# Side-chain replacements in a nanobody against a bacterial heme NO binding protein

This site on the bacterial heme NO binding protein posed a problem of mixed chemistry. Its largely helical surface set leucines, a tyrosine and a tryptophan among glutamines and charged residues, so a binder had to cover nonpolar patches without leaving buried polar groups unpaired. All structures and binding outcomes here were predicted, and none was checked by experiment.

Target sequence: MKGIVFHLLHQVVAQQYGEKTWDALLTEAGLQGAYTSLGSYEDAELFKIVGAASRQLGLPPNDIVRWFGRGAIPLLAQHYARVFTPHTDARSFVLTLNSVIHPEVRKMYPGADVPNFDFDTSSPEVLVMHYRSKRKMCSFAEGLLLGAADHFGESATIDHTQCMHRGDPQCELRIRFAPAGGA

Starting nanobody: EVQLVESGGGLVQPGGSLRLSCAASGRTSDIGAMAWYRQAPGKGRELVAGILAFGLFLYADSVKGRFTISRDNAKNTLYLQMNSLRPEDTAVYYCAAVPRGEGFGNLRRPGDDLYWGQGTLVTVSS

Here is the predicted structure of the unmutated complex.
Amino acid sequence: MKGIVFHLLHQVVAQQYGEKTWDALLTEAGLQGAYTSLGSYEDAELFKIVGAASRQLGLPPNDIVRWFGRGAIPLLAQHYARVFTPHTDARSFVLTLNSVIHPEVRKMYPGADVPNFDFDTSSPEVLVMHYRSKRKMCSFAEGLLLGAADHFGESATIDHTQCMHRGDPQCELRIRFAPAGGA
Amino acid sequence: EVQLVESGGGLVQPGGSLRLSCAASGRTSDIGAMAWYRQAPGKGRELVAGILAFGLFLYADSVKGRFTISRDNAKNTLYLQMNSLRPEDTAVYYCAAVPRGEGFGNLRRPGDDLYWGQGTLVTVSS
């Protein structure tokens, strides 16, 4: 896993709960935390940090992963504005993942392992996304979708109808974007 | 310099509902997380529900499915919707805020480093 993912997690945690919280997670996970953005690290290190947060909060690990994905979008929009600024809505942004966004990530982070998505766009109201990855990080993808909706002033309702964590051959997400309420 | 003021407590019969409110004022930008705690007579203060950034929610096992925490950003107000109330829910309910930059471990083991409201009494009795 590329070190940029660990830097994003660090920023999401520290901006909300401080550096002491991040240090405590690393200590519980038995990790040193010397990540470089271009470095490659074991996926298990991320899941140890997630496991530490899960134990401290008393929440399922997948809820932590979804939270991370959602909190990562503001940071990604700040650091990589050029992949966001062509879009005015979340659906438009998400549909460019395979053709625009993932190729740009591979240029910036050589050796990045990005997931492949299949989309069914036959309904203007419901976007269907299929996700396959050895990492089985569909909760992170859910988080990123929720964060994308937030970024464009929208809300997302996601129905996770198939899940690799439940033994399905892939994840299926059925996504409805709507204008954010007057919150 | 955050002030928290609870309201909505009272007497209710078992099976009834109440909605607690907590109005936040002062340096509300200093708030990282918010939560409801309760303290029954002769017992310690326990976490009831918490709300963190990016849609992360905490509930005590004893209240899951019955209580819902929410926040109205326009009013800087935290809510606790309490349904299917039981006599065991009788307690003083406290609103709390975790200062930005403090650890989220403080939610499960709160100390003097949180902002606290004055409390509102909930009595569930026939």

Each mutant was made from, and compared with, the working design, meaning the best variant up to that point.

## F54A

Binder F54, in CDR2, lay against target Q16, W67, R70 and G71. Replacing it with alanine was predicted to be detrimental to binding, and the starting design was retained.

The mutant could not be placed reliably on the target. A methyl group probably could not cover the surface that the phenyl ring had spanned.

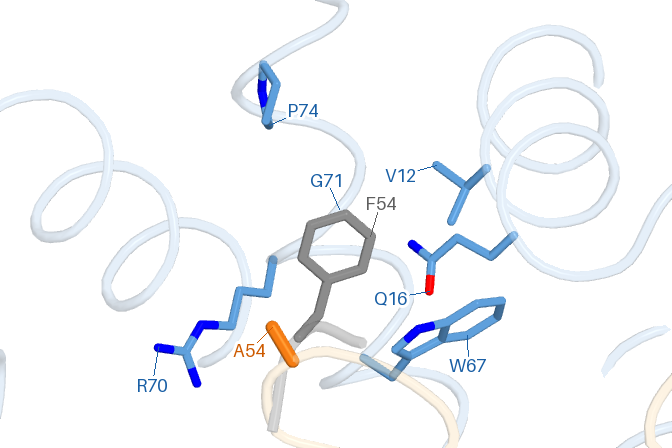
F54A is shown with target V12, Q16, W67, R70, G71 and P74, with the old side chain gray, the new one orange and target residues blue. These views use one predicted model apiece and draw its polar contacts as dashes; the text goes by what most predictions agree on, which may be fewer bonds.

## G32A

Binder G32, in CDR1, had no consistent target contact. With alanine there, predicted binding improved, and the mutant became the working design.

A32 rested against target Y17 and formed a backbone hydrogen bond to it. Binder R100 and G101 also engaged target Q16, while binder F54 left it. The added methyl may have filled a small gap and steadied a flexible loop.

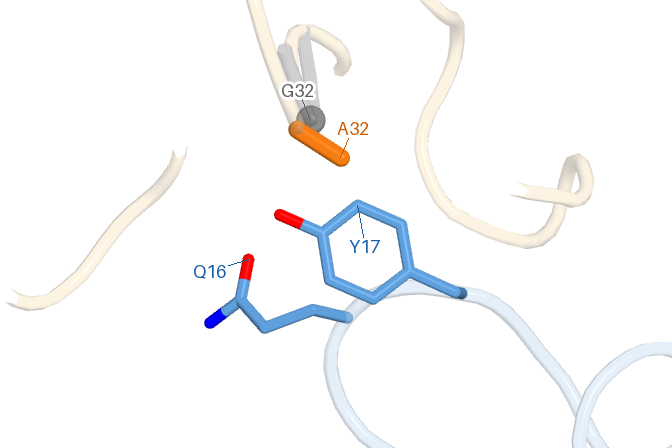
G32A is shown with target Q16 and Y17.

## F104L and R108S

In CDR3, binder F104 contacted target Y17, T21, L25, Q56 and L57, while binder R108 hydrogen-bonded to the backbone of that L57. Following their replacement by leucine and serine, the target was expected to be bound far worse, and neither was kept.

No dependable pose emerged. Reduced packing, the loss of arginine's reach, or both could have been responsible.

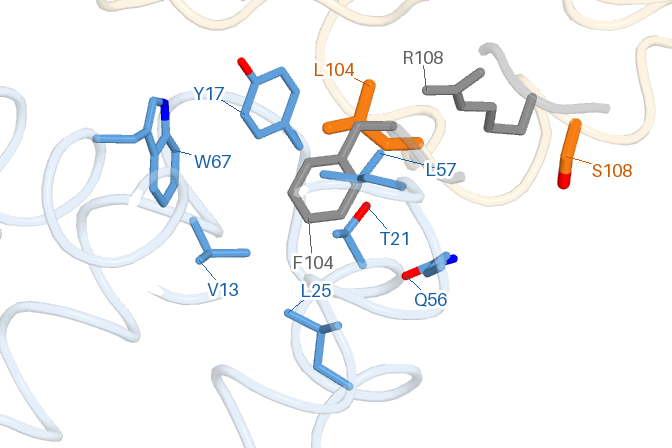
F104L and R108S are shown with target V13, Y17, T21, L25, Q56, L57 and W67.

## D30S and G55D

Binder D30, in CDR1, had no regular partner, and G55, in CDR2, only grazed target R70. Together, D30S and G55D were predicted to benefit binding, and both were carried forward.

D55 formed a salt bridge with target R70, while S30 remained unengaged. Binder A32, L52 and A53 gained contacts with target Q16, L57 and Y17, respectively. Charge pairing was the more obvious explanation, but neither replacement was tested alone.

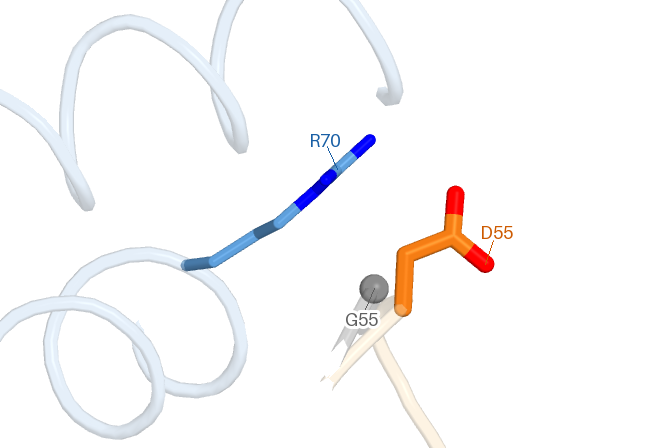
G55D is shown with target R70.

## G101W and L107W

Two CDR3 residues became tryptophan: G101, which shared a backbone-to-backbone hydrogen bond with target Q16, and L107, which had no lasting contact. The prediction was for greatly weakened binding, and the pair was dropped.

The binder's placement became uncertain. An indole at position 101 might have crowded the closely approaching backbones, although W107 could also have disturbed the loop.

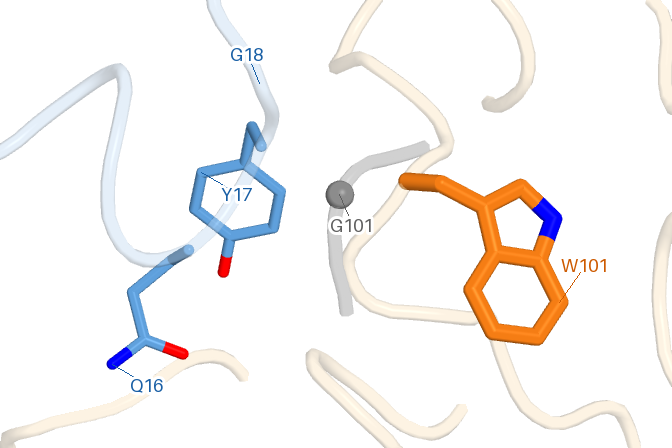
G101W is laid onto the earlier design's pose, beside target Q16, Y17 and G18.

## N106D

Binder N106, in CDR3, made no persistent contact with the target. After replacement by aspartate, the target was expected to be bound less well, so asparagine stayed.

D106 found no partner either, leaving the result unexplained by contacts.

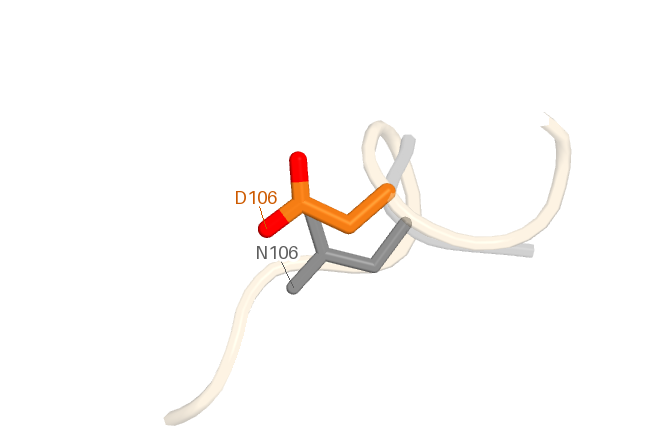
N106D is shown with no target residue near enough to draw.

## A53W and F104L

Binder A53, in CDR2, touched target Q16 and made backbone hydrogen bonds to target Y17 and W67. Binder F104 covered target Y17, T21, L25, Q56 and L57. Combining A53W with F104L was predicted to be highly detrimental, and the working design stood.

There was no trustworthy pose to inspect. Tryptophan may have been too large for a close-fitting position and leucine too small for a broad one, but this mutant could not separate the effects.

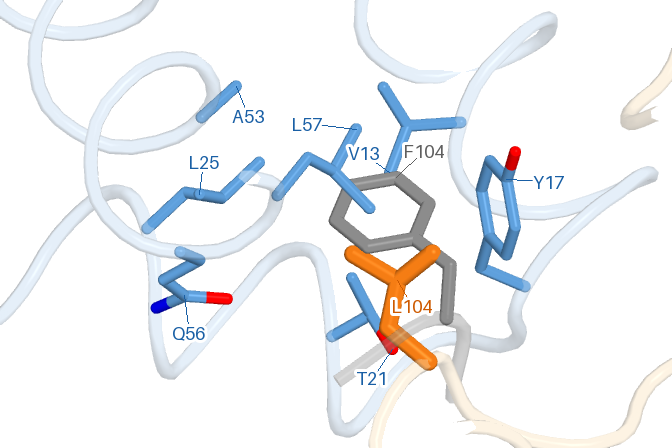
F104L is shown with target V13, Y17, T21, L25, A53, Q56 and L57.

## F57V

Binder F57, in CDR2, only brushed target L59. With valine in its place, computed binding improved, and V57 entered the working design.

Valine made equally marginal contact, and binder L58 lost its packing against target L57. These contacts did not account for the gain.

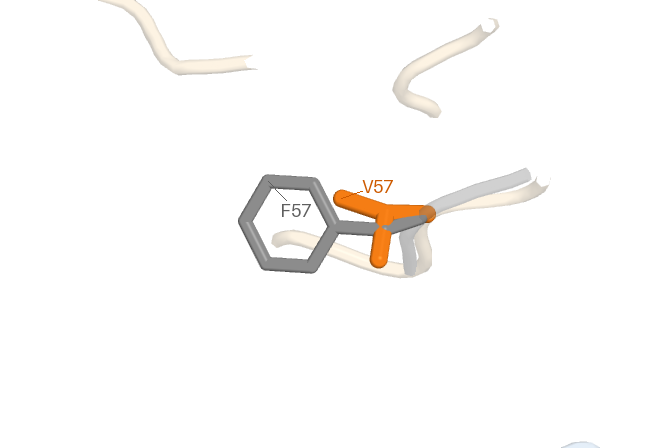
F57V is shown with no target residue within drawing range.

## V57M

Binder V57 sat at the fringe of the interface, scarcely reaching target L59. Following replacement by methionine, the target was expected to be bound about as well as before, and valine was retained.

M57 likewise skimmed target L59. So peripheral a position seemed to accept either a branched or a flexible aliphatic side chain.

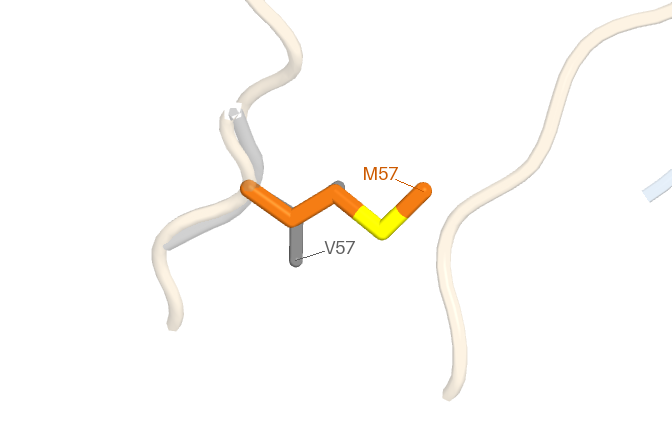
V57M is shown without target residues, none being close enough.

## F54K

Binder F54 by now lay against target W67, R70, G71 and P74. Lysine there was predicted to be severely detrimental and was not adopted.

K54 brought a positive charge close to target R70. Binder A32 lost its Q16 packing and Y17 hydrogen bond on the target, and binder A53 left Q16, although binder L52 gained a backbone hydrogen bond to Y17. Since alanine had also fared worse, losing the ring probably mattered, with repulsion adding to the cost.

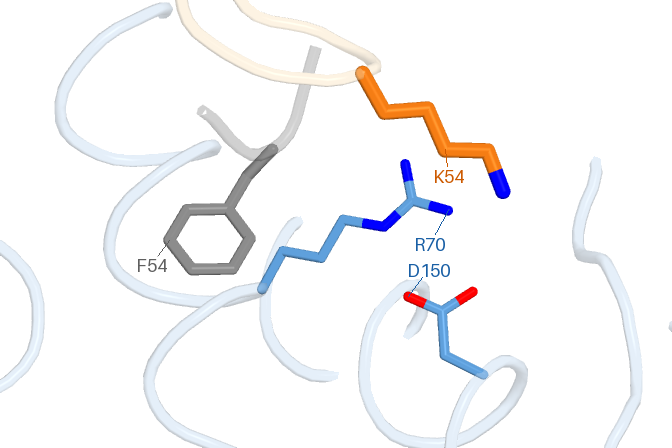
F54K is shown with target R70 and D150, with the old binder laid onto the new pose.

## L58N

Binder L58, in CDR2, leaned on target L59. With asparagine, modelled binding weakened sharply, so leucine was kept.

N58 still met target L59 and added a hydrogen bond to the backbone of target L57. However, binder A32 lost its packing on target Q16 and its bond to Y17, and binder F54 exchanged target P74 for Q16. The new bond apparently did not repay the loss of a leucine pairing, perhaps because an amide is costly to strip of water.

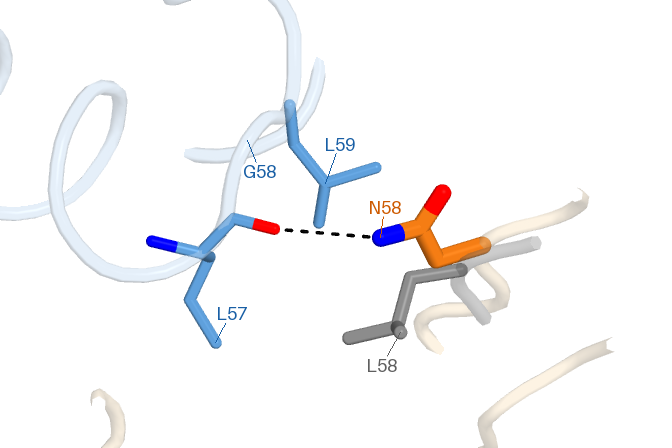
L58N is shown with target L57, G58 and L59.

## A33L

Binder A33, in CDR1, made only glancing contact with target Y17. Once it became leucine, the target was expected to be bound much less well, and alanine remained.

L33 did pack against target Y17, but binder F54, R100 and F104 lost contact with target P74, Q16 and L25, respectively. The larger side chain may have propped the surfaces apart.

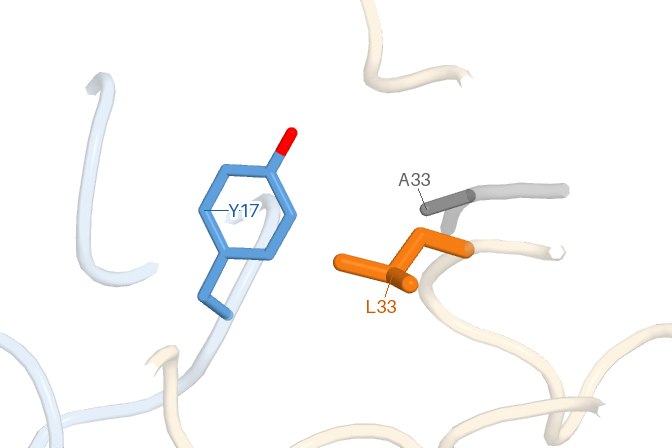
A33L is shown with target Y17.

## G101S

Binder G101 held target Q16 through a hydrogen bond between their backbones. Serine was predicted to be strongly detrimental and was discarded.

That bond disappeared, and S101 merely grazed target K20. Binder A32 and F54 changed contacts as they had with L58N. The loop probably needed glycine's small size or its unusual backbone angles, a reading consistent with the double mutant containing G101W.

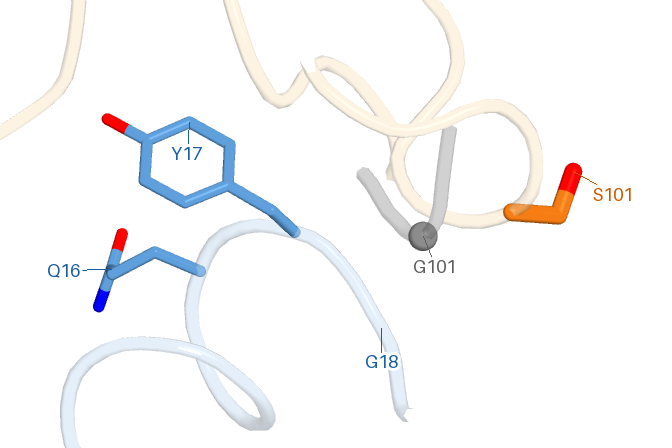
G101S is shown with target Q16, Y17 and G18.

## R100Y

Binder R100, in CDR3, rested on target Q16. For tyrosine, the prediction was much weaker binding, and arginine stayed.

Y100 packed against target Q15 and Q16 and hydrogen-bonded to the backbone of target A14. Yet binder A32 again lost its Q16 packing and Y17 bond, and binder F54 left target P74. Accommodating the rigid ring may have shifted the other loops.

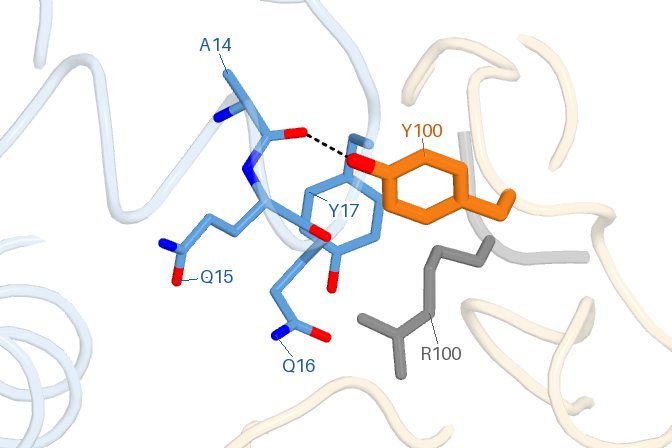
R100Y is shown with target A14, Q15, Q16 and Y17.

## A32I

Binder A32 fitted against target Q16 and Y17, with a backbone hydrogen bond to the latter. Following replacement by isoleucine, the target was expected to be bound far more weakly, and the mutant was set aside.

I32 kept only the Y17 packing. Despite some new contacts elsewhere, binder A53 lost its bond to target Y17, and binder L52 and F54 parted from target L57 and P74, respectively. With glycine also ranking below alanine, the space seemed suited to about one methyl group.

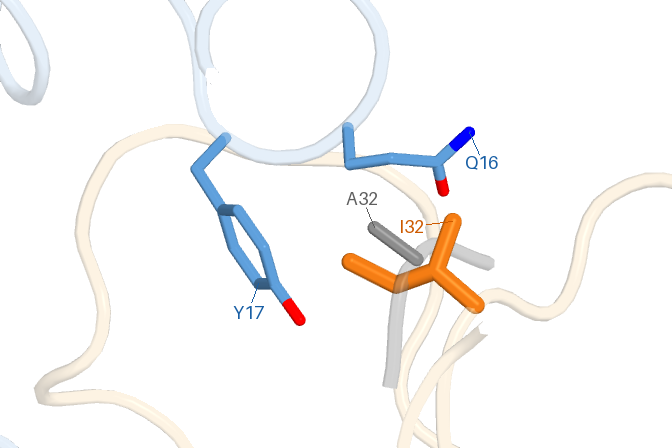
A32I is shown with target Q16 and Y17.

## F104L

Binder F104, spanning target Y17, T21, L25, Q56 and L57, was here replaced alone. Leucine was predicted to be very detrimental, so phenylalanine was retained.

L104 reached target Y17, T21 and L57 but no longer L25 or Q56, suggesting that the ring's breadth mattered. This replacement could have sufficed to impair both double mutants containing it, leaving R108S and A53W unresolved. The familiar losses at binder A32 and F54 recurred, and may have reflected a general loosening of the pose.

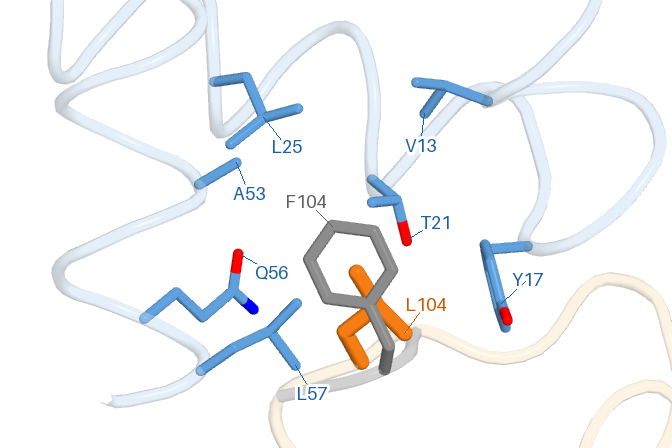
F104L is shown with target V13, Y17, T21, L25, A53, Q56 and L57.

## D30S, G32A, G55D and F57V together

The highest-ranked design carried these four replacements. Its interface was modelled with confidence, and its predicted binding was far better than that of the start.

Final nanobody: EVQLVESGGGLVQPGGSLRLSCAASGRTSSIAAMAWYRQAPGKGRELVAGILAFDLVLYADSVKGRFTISRDNAKNTLYLQMNSLRPEDTAVYYCAAVPRGEGFGNLRRPGDDLYWGQGTLVTVSS

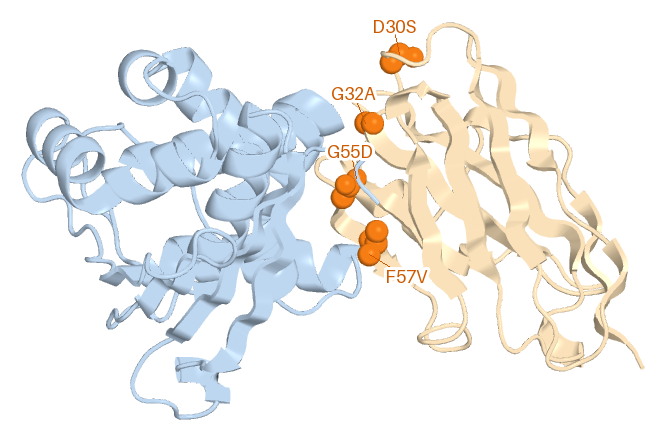
The final complex is shown with the target pale blue, the binder pale orange and side chains differing from the start as orange spheres.

## What the predictions favored

The predictions favored two aromatic anchors on the binder: F54 against target W67, R70, G71 and P74, and F104 across target Y17, T21, L25, Q56 and L57. Binder leucines 52, 56 and 58 supplied further packing around target L57 and L59, although only position 58 was varied.

Near target Q16 and Y17, the preferred binder residues were mostly small: alanine at 32 and 33 and glycine at 101, alongside a flexible arginine at 100. Binder A53 and R108 contributed hydrogen bonds and D55 paired with target R70, but none was tested alone. At binder position 57, valine or methionine was preferred to phenylalanine.

The changes to avoid were shrinking either anchor, placing a positive charge beside target R70, introducing an amide at binder 58 or an acid at 106, and adding bulk near target Q16 and Y17. A new local contact generally brought no predicted benefit when it cost the backbone hydrogen bonds and packing already in place.